Designing a minibinder against the phosphocarrier protein HPr

The binder covers a patch of bacterial HPr where helices and their adjoining loops present methionines, other nonpolar side chains, a histidine and serines. It is a helical miniprotein of 75 residues.

Target sequence: MYKIAVEVKNKTGLHARPAALFVQTASKFKSEIFIEKEGKKVNAKSIMGVMSLAVSQGTKIEISASGEDEKEAVEALVALIDSKFGEE

Starting binder sequence: DSPMVRALKTLHEAARLVGGREFRKHERFLREVERRGLSGEDAKRAFIEFLMNDIGFSESSAIAVAEFILEFENQ

Modelled complex:
Amino acid sequence: MYKIAVEVKNKTGLHARPAALFVQTASKFKSEIFIEKEGKKVNAKSIMGVMSLAVSQGTKIEISASGEDEKEAVEALVALIDSKFGEE
Amino acid sequence: DSPMVRALKTLHEAARLVGGREFRKHERFLREVERRGLSGEDAKRAFIEFLMNDIGFSESSAIAVAEFILEFENQ
């Protein structure tokens, strides 16, 4: 298992297009991937699950993955978050 | 459209980008909202029931999703 904590800084958080990009990226990897906010952990490959966390700007989350590509998966998602999903 | 119906359409577009079963379920739900002419609180209540019954969310999670997507339509 590989886990990194990260803060979401884009204006819309994980709403709509950012959530879709997050899920699309997670789905490229074979590992099981989870996103967690305040103790609630959901499947990162489910857009309804990701939306259920209501991750807004400034929210601190944890991304974890377990599998053969676990490090690559987490690092790709963290990079996406740090790039603000191509937003400001 | 009411803010809730606009929020559902925005979520529909995001679900379209991901595709699959969740998109197809949401698409059917949105068509039902439109067929019934639901808006406002009626649309919100129907969406919460959809998330609970068809997606499998707890009530608290379904309410959280509904409020989250509505938040960005009220700016």

All structures and outcomes here come from computational prediction, and none is measured. Each design makes one binder mutation in the current lead, which is the starting sequence until a better design replaces it.

Q: Does valine in place of Glu22 improve binding to the target?

A: No, it makes predicted binding far worse. From helix 2, Glu22 hydrogen-bonds to the target's Ser46 and Ile47 backbone and lies against its Met48. Valine's side chain cannot form such bonds, a plausible cause, though this design has no reliably placed complex to inspect.

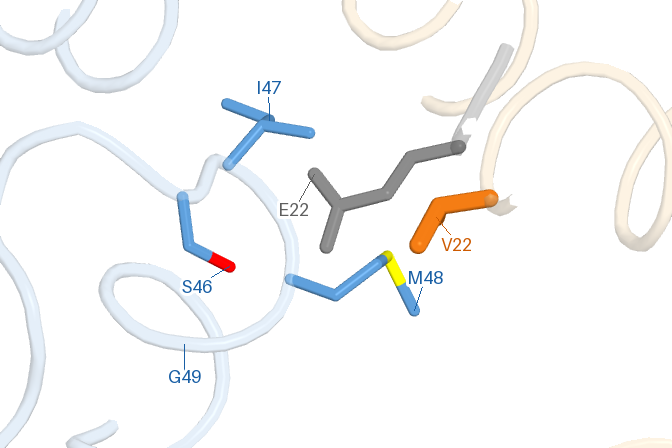
Valine (orange) in place of Glu22 (gray), with target residues Ser46 to Gly49 in blue. Throughout, dashed lines are the polar contacts of just the one model drawn; only those that persist from model to model count as bonds in the text.

Q: Is the design with leucine in place of Phe72 a weaker or stronger partner?

A: Weaker, the prediction suggests. Phe72, on helix 4, rests against the target's Thr12 and His15, while leucine reaches only His15. That small difference does not by itself explain the drop.

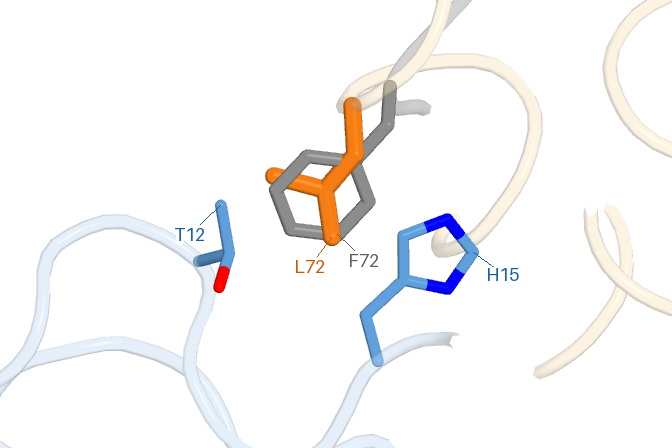
Leucine in place of Phe72, with target Thr12 and His15.

Q: Say whether methionine in place of Ala15 raises binding.

A: It does in the model, and this design becomes the current lead. Alanine on helix 1 only grazes the target's Ile47, whereas methionine lies against both Ile47 and Met48, probably filling nonpolar space. Binder Leu51 gains contact with target Met48, and binder Ile69 a backbone hydrogen bond to target His15, although binder Leu11 and Val18 lose some packing.

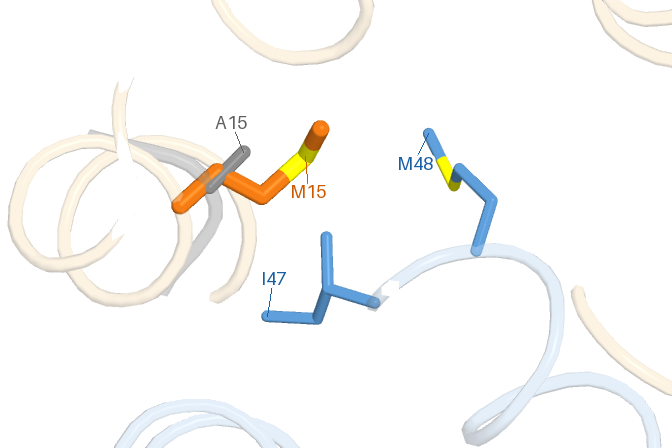
Methionine in place of Ala15, with target Ile47 and Met48.

Q: Does histidine in place of Phe68 improve binding?

A: No, predicted binding is worse. Phe68, on helix 4, nestles among the target's Leu14, His15, Met51, Ala54 and Val55. Histidine keeps only Ala54, suggesting that a smaller, more polar ring suits this largely hydrophobic site poorly.

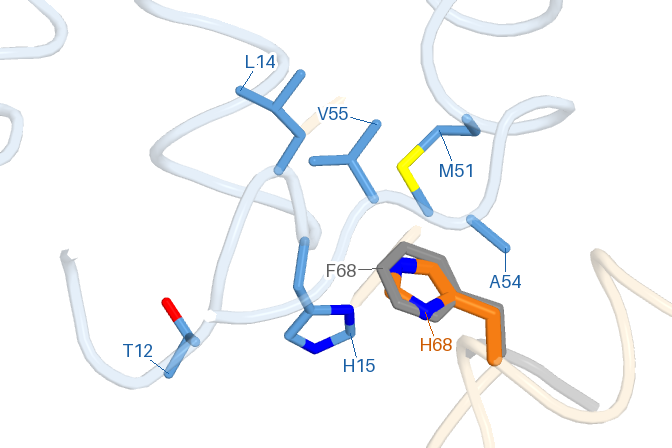
Histidine in place of Phe68, with target Leu14, His15, Met51, Ala54 and Val55.

Q: Is the design with isoleucine in place of Val65 a weaker or stronger partner?

A: Apparently neither, as modelled. Both branched side chains sit on helix 4 against the target's Met51 and Ser52, so the extra carbon seems tolerated without adding much. Valine stays.

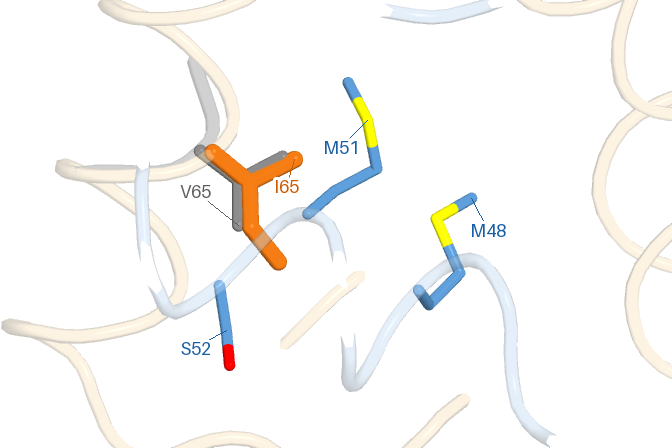
Isoleucine in place of Val65, with target Met48, Met51 and Ser52.

Q: Say whether glutamine in place of Leu11 raises binding.

A: It doesn't; it lowers predicted binding. In the current lead, this helix 1 leucine only brushes the target's Met48 and Met51. Glutamine settles against Met51, but binder Val65 loses that contact and binder Ile69 loses its bond to target His15. A polar amide may be a poor neighbor for these methionines.

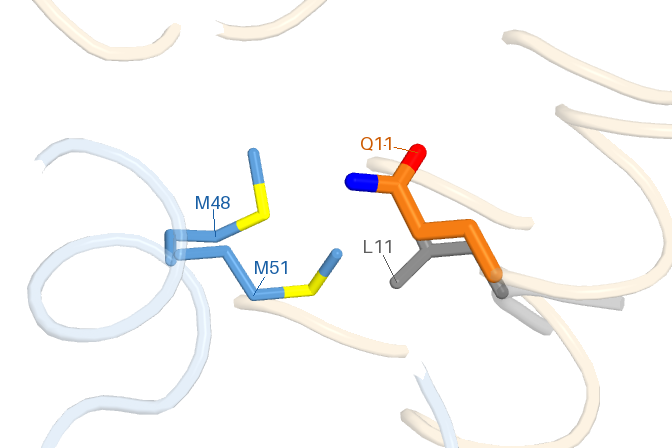
Glutamine in place of Leu11, with target Met48 and Met51.

Q: Does tryptophan in place of Met15 improve binding?

A: No, it makes computed binding worse. Tryptophan still covers the target's Ile47 and Met48, but binder Glu22 loses its hydrogen bonds and its contact with Met48. The bulky, rigid ring probably disturbs an arrangement that flexible methionine accommodates.

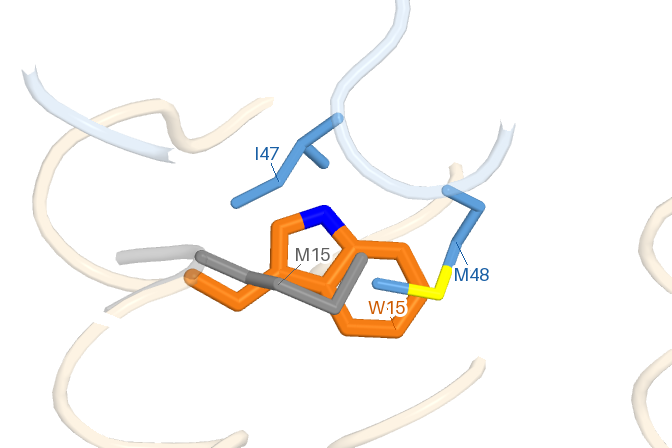
Tryptophan in place of Met15, with target Ile47 and Met48.

Q: Is the design with leucine in place of Phe50 a weaker or stronger partner?

A: Neither, by prediction, so phenylalanine stays. Phe50, on helix 3, hardly reaches the target's Met48, and leucine makes no lasting target contact. Binder Leu11 and Phe47 pick up Met48 as binder His26 lets go, perhaps an even trade.

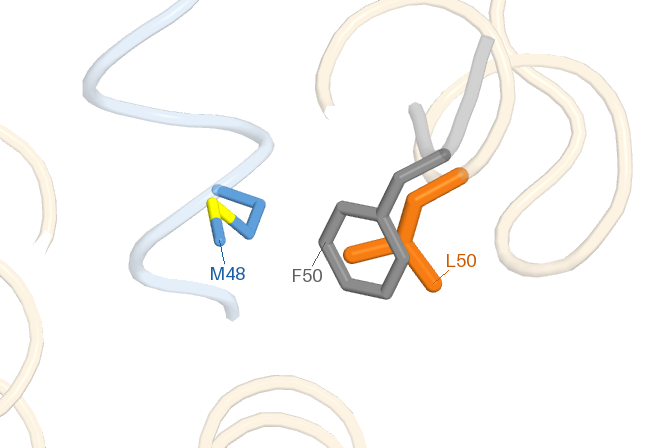
Leucine in place of Phe50, with target Met48.

Q: Say whether leucine in place of Lys25 raises binding.

A: It does in the prediction, and Leu25 joins Met15 in the current lead. Neither side chain at this helix 2 position consistently touches HPr. Binder Leu11 and Phe47 gain contact with target Met48, but they also do so in the neutral Leu50 design, so the contacts leave this gain unexplained.

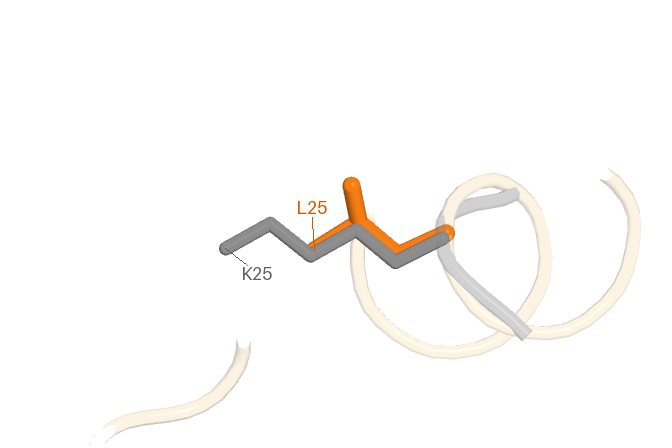
Leucine in place of Lys25, with no target residue near enough to show.

Q: Does leucine in place of Phe68 improve binding?

A: No, predicted binding is far worse. Leucine keeps the target's His15 and Ala54 but loses Leu14, Met51 and Val55. Being hydrophobic seems insufficient without the reach of the phenyl ring.

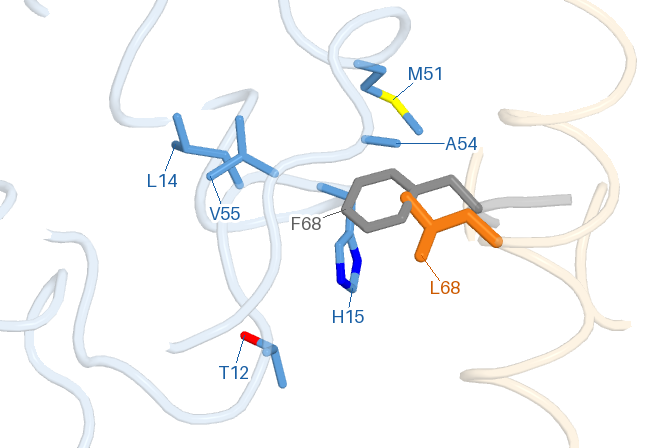
Leucine in place of Phe68, with target Leu14, His15, Met51, Ala54 and Val55.

Q: Is the design with isoleucine in place of Phe68 a weaker or stronger partner?

A: Much weaker, the model indicates. Like leucine, isoleucine touches only the target's His15 and Ala54. Together with the histidine result, this suggests that the site needs a side chain both broad and nonpolar.

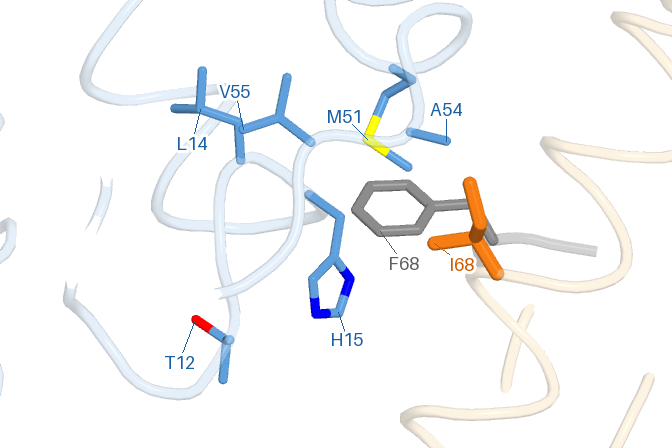
Isoleucine in place of Phe68, with target Leu14, His15, Met51, Ala54 and Val55.

Q: Say whether leucine in place of Phe57 raises binding.

A: It does, by a large predicted margin, and the current lead now also carries Leu57. Phe57, in the loop before helix 4, leans on the target's Met48, which leucine only skims. Binder Ile55 now meets Met48 while binder Phe47 leaves it, and binder Phe68 gains a backbone hydrogen bond to target His15. The smaller residue may let its neighbors seat better, though the contacts hardly explain so large a gain.

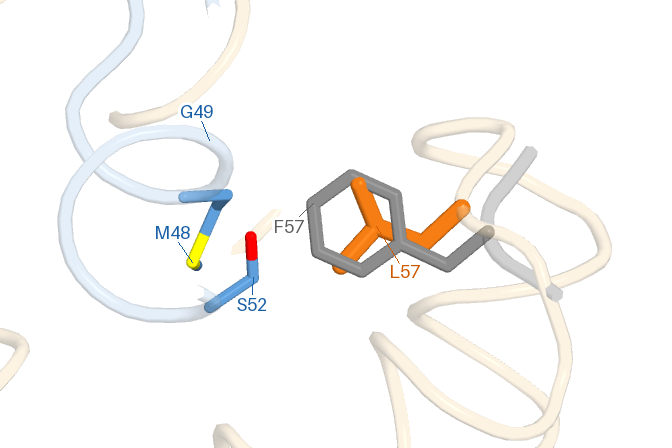
Leucine in place of Phe57, with target Met48, Gly49 and Ser52.

Q: Does phenylalanine in place of Ile69 improve binding?

A: No, it makes modelled binding far worse. Ile69, on helix 4, just grazes the target's Met51, while phenylalanine presses against its His15, Ala16 and Met51. Neighboring binder Phe68 loses both its Met51 contact and its backbone bond to His15, so the new ring may crowd the existing one.

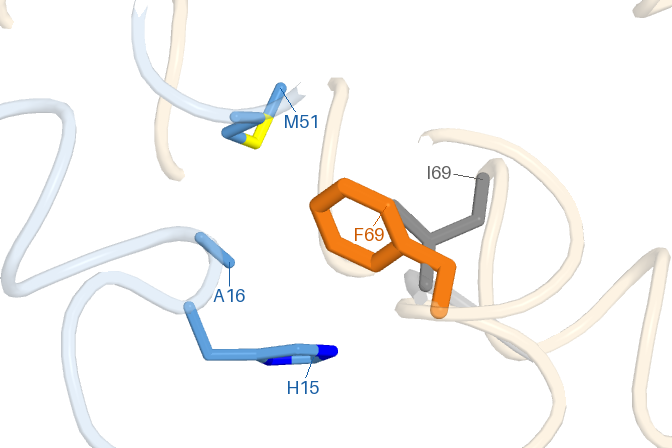
Phenylalanine in place of Ile69, with target His15, Ala16 and Met51.

Q: Is the design with lysine in place of Glu22 a weaker or stronger partner?

A: Far weaker, by prediction. Lysine scarcely reaches the target's Ser46, and the hydrogen bonds to that serine and the Ile47 backbone disappear. Glutamate can accept bonds from a hydroxyl and a backbone amide, which positively charged lysine cannot, a likely reason for the loss.

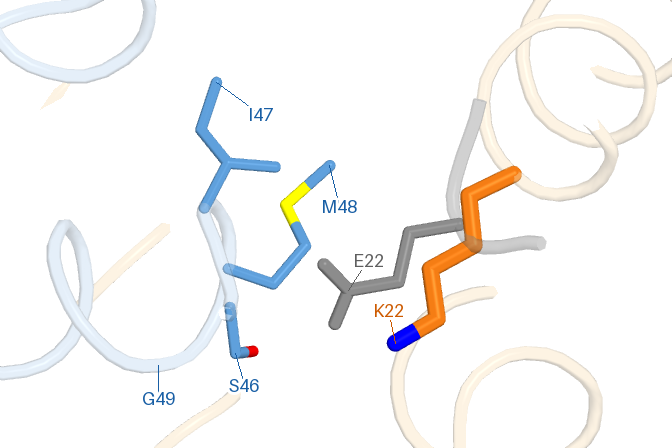
Lysine in place of Glu22, with target residues Ser46 to Gly49.

Q: Say whether glycine in place of Phe72 raises binding.

A: It doesn't; predicted binding is flat, and Phe72 stays. The ring's packing against the target's Thr12 and His15 gives way to a backbone hydrogen bond to His15. In this lead, the side chain appears dispensable.

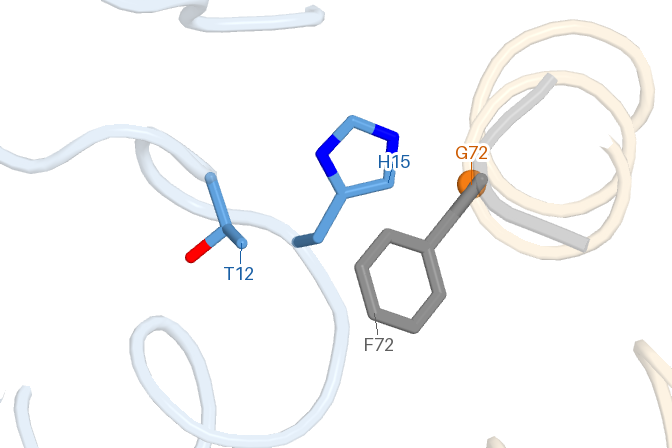
Glycine in place of Phe72, with target Thr12 and His15.

Q: Does glutamine in place of Ser61 improve binding?

A: No, it's roughly neutral in the model, so serine stays. Ser61, on helix 4, hydrogen-bonds to the target's Lys40, whereas glutamine rests against its Ser52. Either the bond contributes little or the new contact offsets its loss.

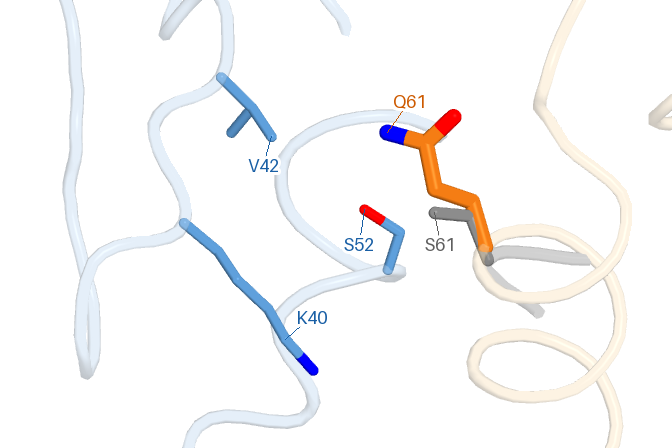
Glutamine in place of Ser61, with target Lys40, Val42 and Ser52.

Q: Is the design with alanine in place of Phe72 a weaker or stronger partner?

A: Apparently neither, as computed, and the lead is unchanged. Alanine keeps the target's His15 and loses Thr12. Leucine does the same yet fares worse in the starting sequence, so losing Thr12 is an unlikely explanation there; the different background may matter.

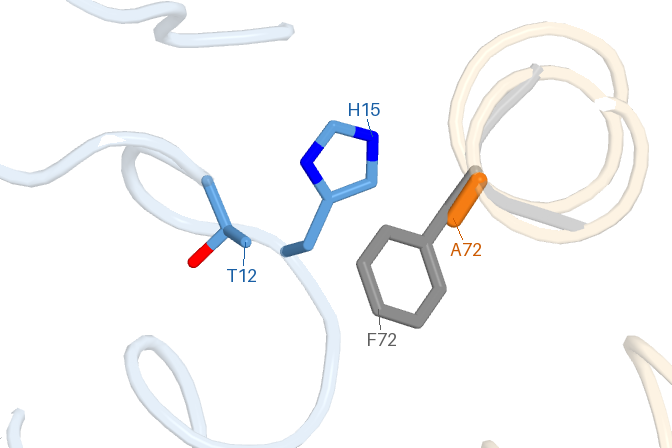
Alanine in place of Phe72, with target Thr12 and His15.

Q: Say whether methionine in place of Phe72 raises binding.

A: It doesn't; predicted binding holds level, and phenylalanine remains. Methionine is long enough to touch both Thr12 and His15 on the target, as the ring does, but glycine and alanine also match the lead without that reach.

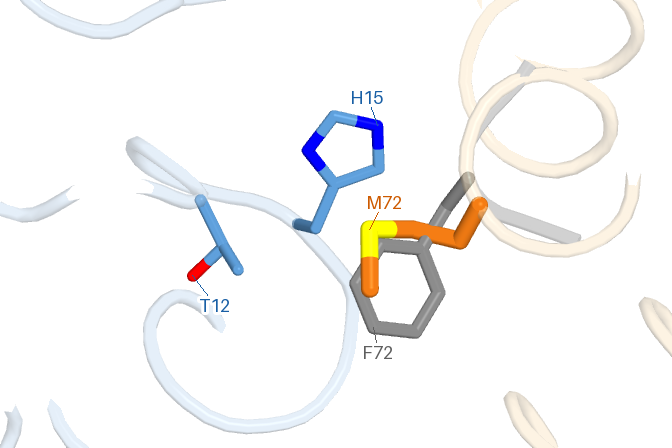
Methionine in place of Phe72, with target Thr12 and His15.

Q: Does threonine in place of Glu22 improve binding?

A: No, predicted binding is worse. Threonine keeps contact with the target's Met48 but forms neither hydrogen bond, and binder His26 loses Met48. Although polar, threonine is probably too short to stand in for glutamate.

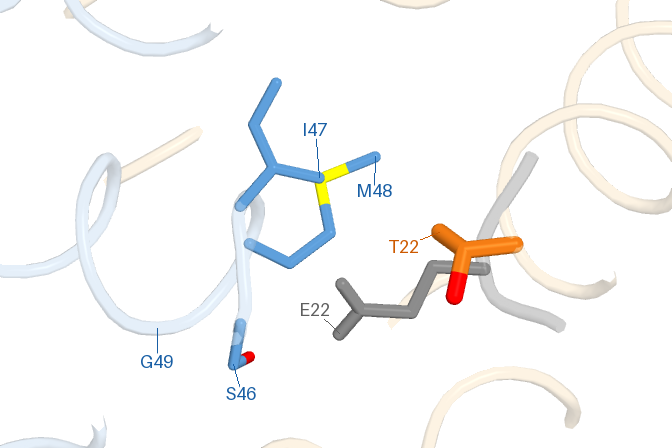
Threonine in place of Glu22, with target residues Ser46 to Gly49.

The best design overall carries methionine in place of Ala15, leucine in place of Lys25 and leucine in place of Phe57. Its interface is modelled with confidence, and it is predicted to bind far better than the start.

Its sequence: DSPMVRALKTLHEAMRLVGGREFRLHERFLREVERRGLSGEDAKRAFIEFLMNDIGLSESSAIAVAEFILEFENQ

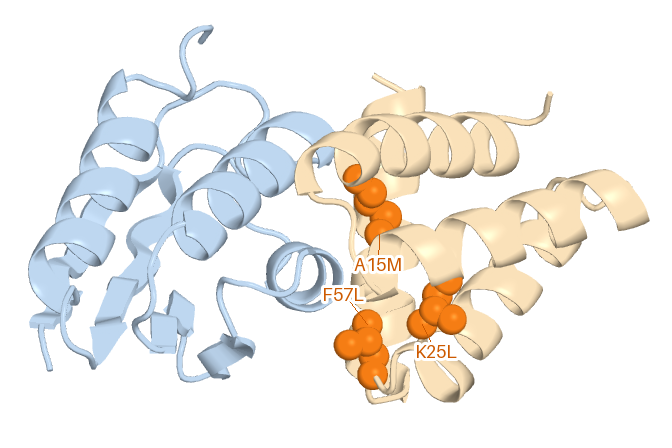
The whole complex, with HPr pale blue, the binder pale orange and its Met15, Leu25 and Leu57 as orange spheres.

Against HPr, the predictions favor three main anchors on the binder. Position 22 wants glutamate to accept hydrogen bonds from the target's Ser46 and Ile47 backbone. Position 68 wants a broad, nonpolar ring among the target's Leu14, His15, Met51, Ala54 and Val55. Position 15 does best with flexible methionine over the target's Ile47 and Met48. Around them, nonpolar binder residues at 11, 51, 55 and 65 cover the target's methionines. Leucine is favored at binder positions 25 and 57 despite little direct contact, while 50, 61 and, in the best design, 72 tolerate the changes tried.

The predictions argue against giving up the binder's Glu22 hydrogen bonds, shrinking its Phe68 or putting polar glutamine at position 11. They also disfavor large rings at 15 or 69, which touch the target but appear to do so at a neighboring anchor's expense.